# Side-chain swaps in a nanobody directed at protein S100

The nanobody covers a mostly helical surface of a chordate S100 protein, where hydrophobic side chains lie among a few charged ones and short stretches of loop.

Target sequence: MSQLQAAMMAIIGVFRKNAGQDKTLNKTELKTLLETEFGDLLVNSKDKNAIDKVFKGLDRDGNGSVDFSEFVIMVAALSVAINDIR

Starting nanobody: QVQLVESGGGLVQAGGSLRLSCAASGFTNPTLQDGWYRQAPGKQRELVAAIVLDLIILYGDSVKGRFTISRGNAKNTVYLQMNSLSVEDTAVYYCARLVLVYGPDGGAGLRFYWGQGTQVTVSS

All structures and outcomes are computed rather than measured, with each effect inferred from a predicted interface. Numbering is sequential along each chain and follows no antibody scheme. Every swap is in the binder, and each mutant is compared with the template, the best design so far.

## 1. L53M/Y59M

With L53M/Y59M installed, the nanobody is predicted to be an equivalent binder. In CDR2, M53 keeps target M74 and trades V54 and L78 for L58, apparently an even hydrophobic exchange. Binder position 59 only grazes target I85 in either form.

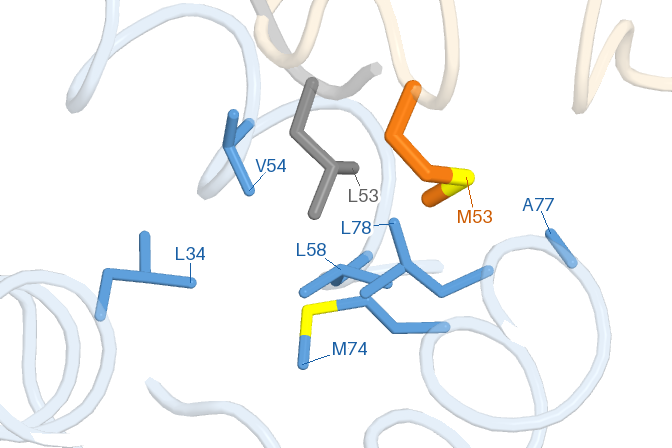
L53M, with the old side chain gray, the new one orange, and target residues including V54, L58, M74 and L78 blue. The close-ups each come from a single predicted structure, whose polar contacts are dashed; a bond that most other predictions lack is treated as absent in the text.

## 2. P30Q/Y59R

P30Q/Y59R seems neutral for predicted binding. Q30 in CDR1 rests on target G57 as proline does, and R59 stays at the margin of target I85, so neither polar side chain finds a new partner.

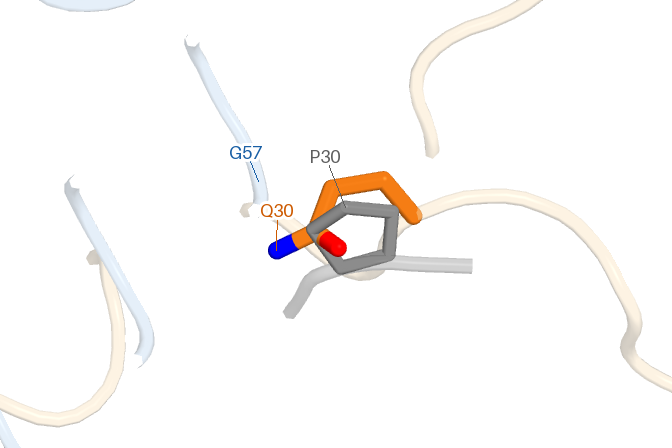
P30Q beside target G57.

## 3. L55T/A108W

The modelled affinity of L55T/A108W is about that of the template. In CDR2, the smaller T55 meets target A50 instead of L34 and I51, while W108 in CDR3 settles against target I73. Loss and gain may cancel.

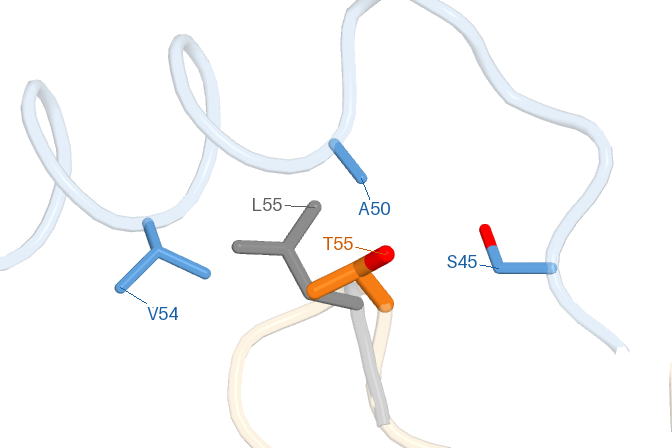
L55T near target S45, A50 and V54, with the old binder laid onto the new pose.

## 4. I56D/I57V

Upon I56D/I57V, the complex is expected to form far less readily, and no reliable pose emerges. In the template, I56 of CDR2 sits among target F38, L41, L42 and L78, and I57 lies on target V43. Burying a charge in that oily cluster is a likelier cause than shortening I57.

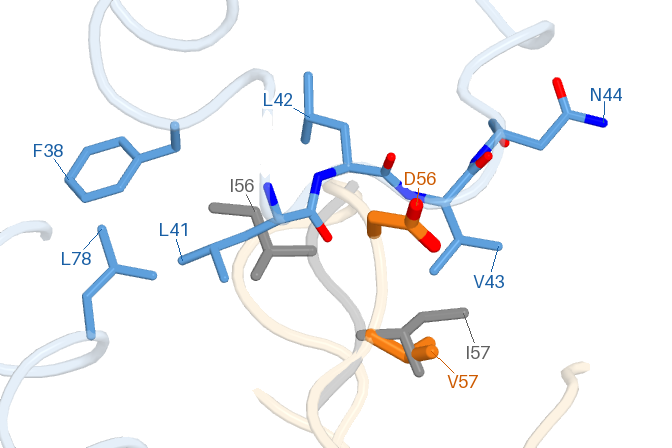
I56D/I57V laid onto the earlier pose, near target F38, L41, L42, V43 and L78.

## 5. P30F/A108P

With P30F/A108P installed, the nanobody is predicted to be a superior binder. F30 extends beyond target G57 to V54 and L58, and P108 lies against target S69 and I73, where alanine hardly reaches. Either could help by covering more surface. Both enter the template.

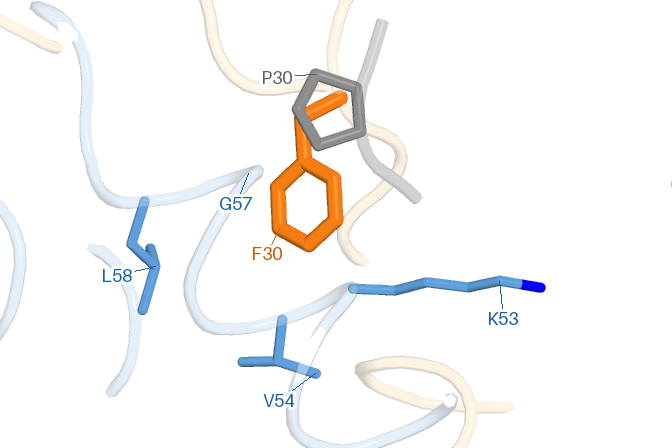
P30F beside target K53, V54, G57 and L58.

## 6. I56M/P108A

I56M/P108A seems to hurt predicted binding. M56 adds target F38 and L78 to the L41 and L42 that isoleucine touches in this template. However, A108 largely withdraws from target S69 and I73, and binder L110 also leaves I73, which may outweigh the gain.

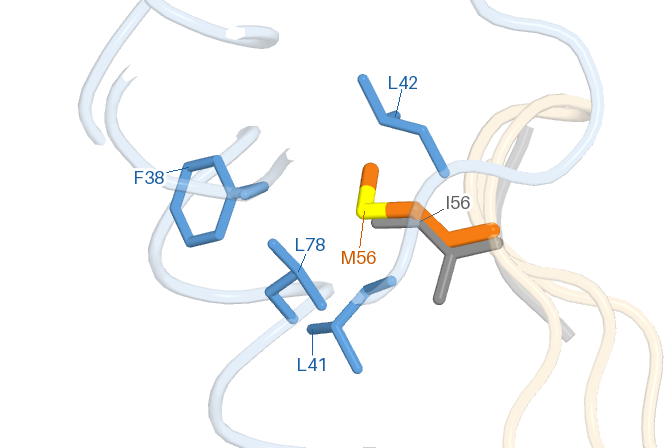
I56M among target F38, L41, L42 and L78.

## 7. F30L/Y102R

The modelled affinity of F30L/Y102R is lower than the template's. L30 loses target V54. In CDR3, R102 forms a salt bridge with target E70 but still lies against target R60, as tyrosine does, so repulsion between the arginines may contribute.

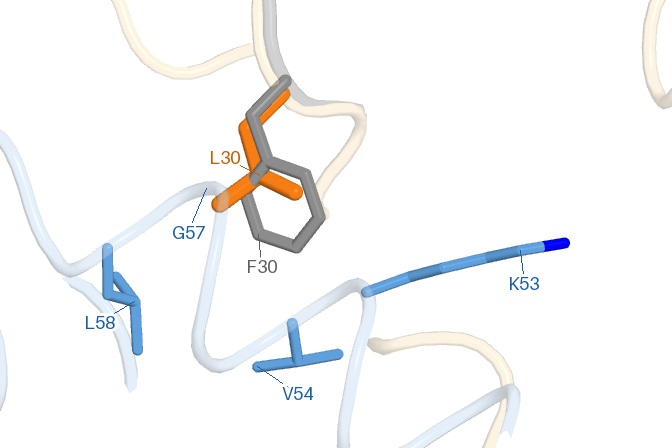
F30L beside target K53, V54, G57 and L58.

## 8. L32F/L100K

Upon L32F/L100K, the complex is expected to form more readily. L32 in CDR1 reaches only target A77, whereas phenylalanine also spans L58, I73 and M74, a hydrophobic patch suited to a ring. K100 in CDR3 exchanges contact with target I73 for a salt bridge to E70 and a hydrogen bond to the G57 backbone. Both swaps are carried forward, their separate contributions unresolved.

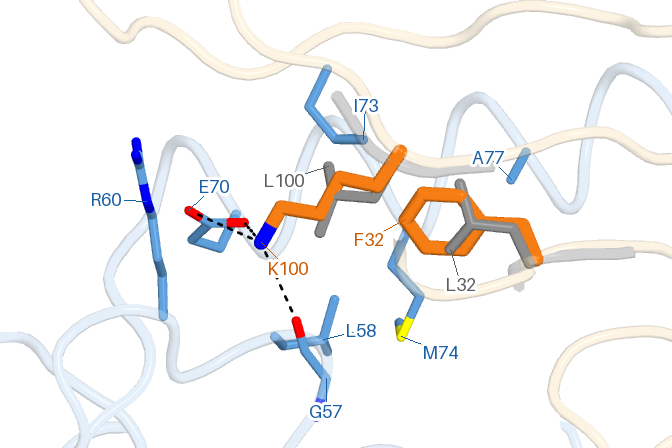
L32F/L100K with target G57, L58, E70, I73, M74 and A77.

## 9. F32W/I57F

With F32W/I57F installed, the nanobody is predicted to be an inferior binder. W32 keeps the partners of phenylalanine, and F57 remains on target V43. The contacts do not explain the decline, though either larger side chain may fit less comfortably.

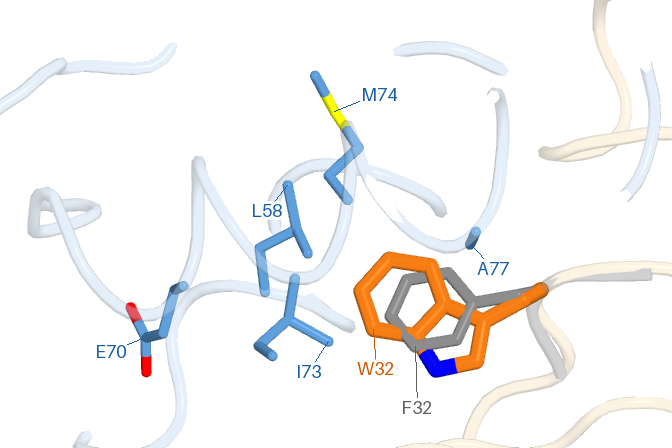
F32W among target L58, I73, M74 and A77.

## 10. F30L/I56M

F30L/I56M appears to leave predicted binding about unchanged. L30 trades target V54 for L58, and M56 adds target L78. Both positions stay hydrophobic, and the tolerance of L30 here points tentatively to Y102R as the liability in mutant 7.

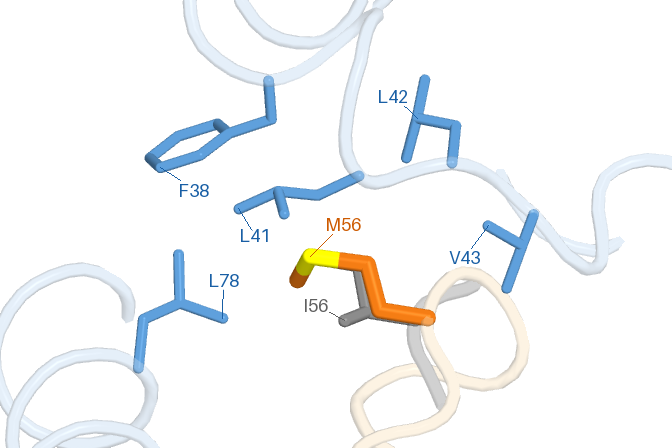
I56M near target F38, L41, L42, V43 and L78.

## 11. Q33M/D54E

The modelled affinity of Q33M/D54E is higher than the template's. Both original residues only skim the target. M33 in CDR1 now rests on target A81, and the longer E54 in CDR2 lies along target A50, K53 and V54. Its charge may suit that lysine, although no salt bridge appears. The pair joins the template.

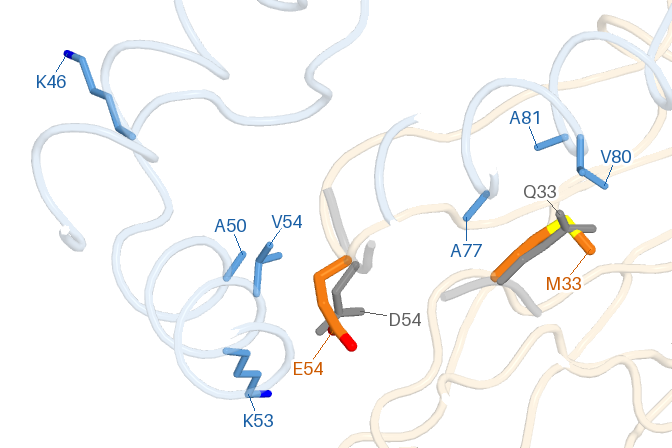
Q33M/D54E with target A50, K53, V54 and A81.

## 12. I56M/P108A

Upon I56M/P108A, the complex is expected to form about as readily. M56 again gains target F38 and L78, while A108 gives up most of proline's contact, and the salt bridge from K100 to target E70 disappears. The same pair is unfavorable in mutant 6, a dependence on background that the contacts do not clearly explain.

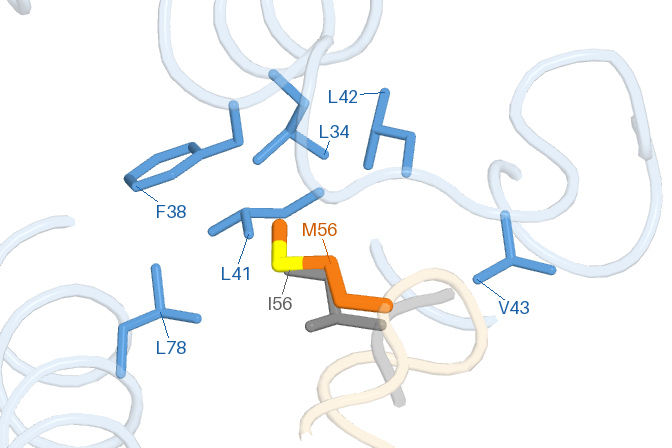
I56M surrounded by target L34, F38, L41, L42 and L78.

## 13. F30Y/L53F

With F30Y/L53F installed, the nanobody is predicted to be a poorer binder. Y30 adds target K53, and binder F53 shifts from target V54 to A77. Binder F32 loses target M74, suggesting crowding between the rings, and binder E54 and K100 lose their links to target A50 and E70, respectively.

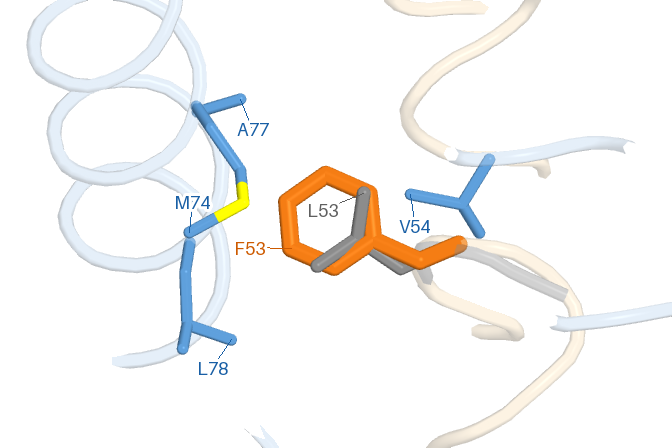
L53F among target V54, M74, A77 and L78.

## 14. L53Y/I56T

L53Y/I56T seems to hurt predicted binding severely. Y53 hydrogen-bonds to the backbone of target M74 but leaves L78, and T56 bonds to the backbone of target L41 but leaves L42. Binder L55 also loses its backbone hydrogen bond with target V43. The new polar contacts apparently cannot replace what is lost.

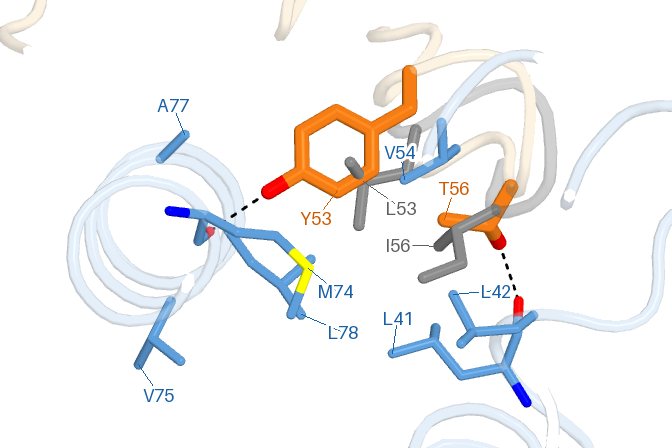
L53Y/I56T with target L41, L42, V54, M74 and L78.

## 15. L53F/P108Q

The modelled affinity of L53F/P108Q falls below the template's. Q108 loses target S69, and F53 again moves from target V54 to A77 as binder F32 loses target M74. This repeat of mutant 13 implicates the ring at binder position 53, without isolating it.

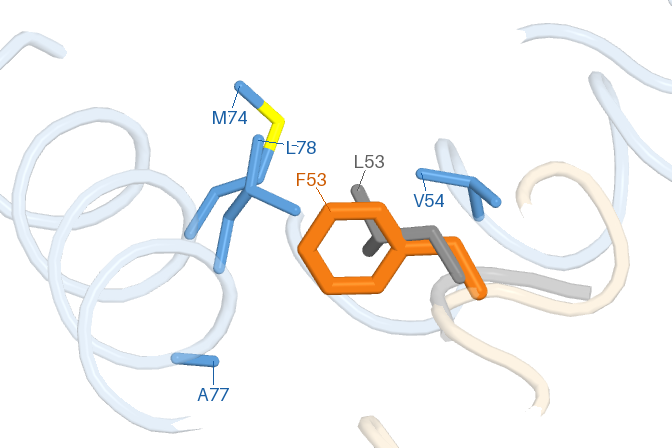
L53F beside target V54, M74, A77 and L78.

## 16. F32N/G109I

Upon F32N/G109I, the complex is expected to form far less readily. The small, polar N32 retains target A77 but abandons L58, I73 and M74, probably the main cost. In CDR3, glycine 109 brushes target I73, while isoleucine finds no lasting partner.

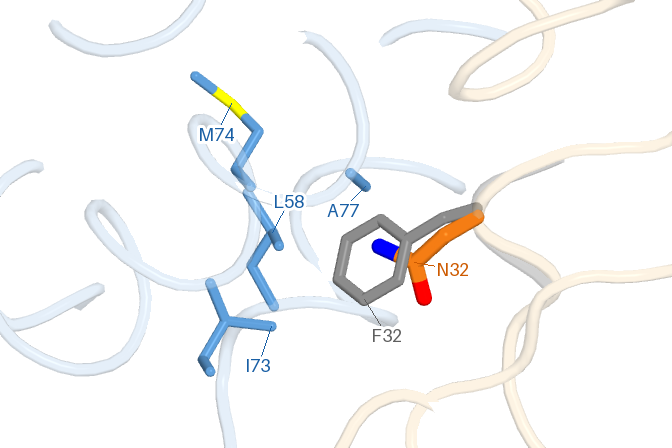
F32N facing target L58, I73, M74 and A77.

## 17. K100H/G106W

With K100H/G106W installed, the nanobody is predicted to be a weaker binder. The shorter, mostly neutral H100 keeps the hydrogen bond to target G57 but loses the one to L58 and the E70 salt bridge. W106 in CDR3 forfeits glycine's backbone hydrogen bond to target R60. Either swap could be responsible.

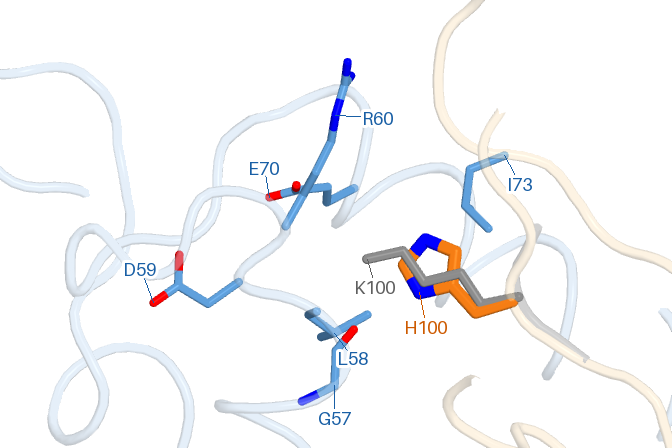
K100H near target G57, L58, R60 and E70.

## 18. I56T/L58H

I56T/L58H appears to weaken predicted binding greatly. T56 again loses target L42, and H58 in CDR2 keeps target I85 but releases A81 and I82. Both put polar groups on hydrophobic surface. As in mutant 14, binder E54 also approaches the like-charged target D47, a possible further penalty.

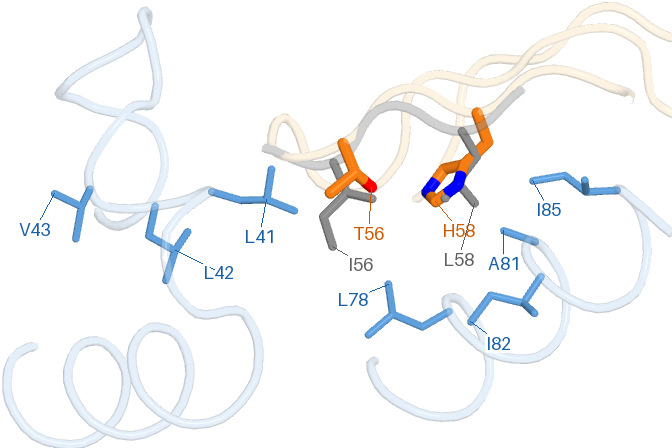
I56T/L58H with target L41, L42, A81, I82 and I85.

## 19. F30P/F32L

The modelled affinity of F30P/F32L is lower than the template's. Restoring these starting residues leaves P30 with only target G57 and L32 with only target A77, which supports the value of broad hydrophobic coverage by CDR1.

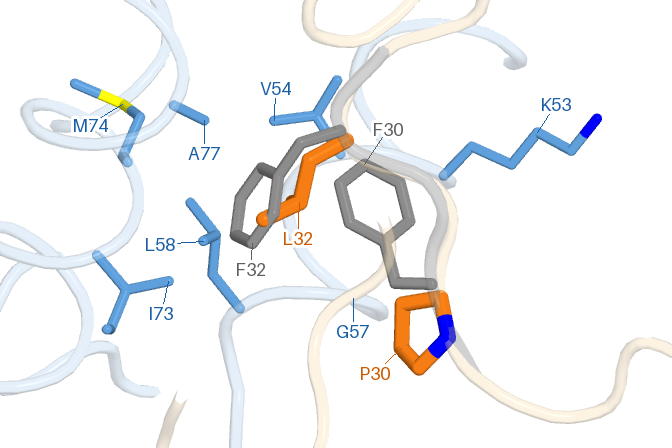
F30P/F32L with target V54, G57, L58, I73, M74 and A77.

## The resulting design and the target's preferences

The best design is mutant 11, which carries P30F/L32F/Q33M/D54E/L100K/A108P and is predicted to bind far better than the starting nanobody.

Final sequence: QVQLVESGGGLVQAGGSLRLSCAASGFTNFTFMDGWYRQAPGKQRELVAAIVLELIILYGDSVKGRFTISRGNAKNTVYLQMNSLSVEDTAVYYCARLVKVYGPDGGPGLRFYWGQGTQVTVSS

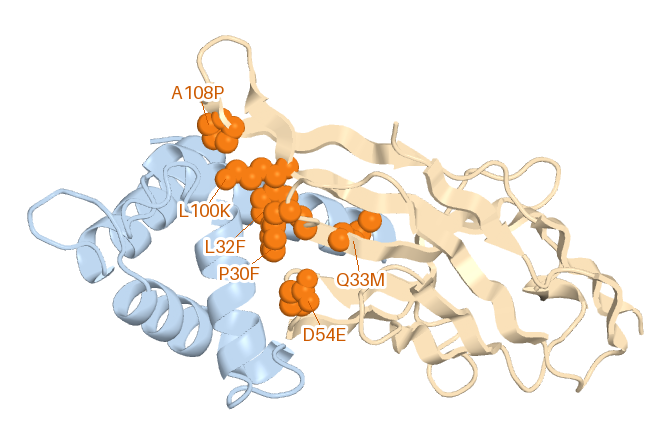
The final complex, with the target pale blue, the binder pale orange and side chains that differ from the start as orange spheres.

The predictions favor a hydrophobic center with closely fitted side chains. Binder F32 covers target L58, I73, M74 and A77, and binder L53 covers target V54, M74 and L78. Binder I56 holds target L41 and L42, with methionine sometimes tolerated, and binder L58 holds target A81, I82 and I85. The binder's F30, M33, E54 and P108 widen the footprint, although leucine at 30 and alanine at 108 can each serve alongside M56.

Around this center, the favored design places K100 near target E70 and the backbone of target G57 and L58, though the salt bridge itself appears dispensable in mutant 12. It keeps Y102 and G106 at target R60, and the unvaried framework residues Y37 and L47 at target D84.

With the caution that every swap is tested in a pair, the predictions argue against polar residues at binder positions 32, 56 and 58, aromatic rings at 53, added bulk at 32 and 57 together, the K100H/G106W combination, and a positive charge directly against target R60.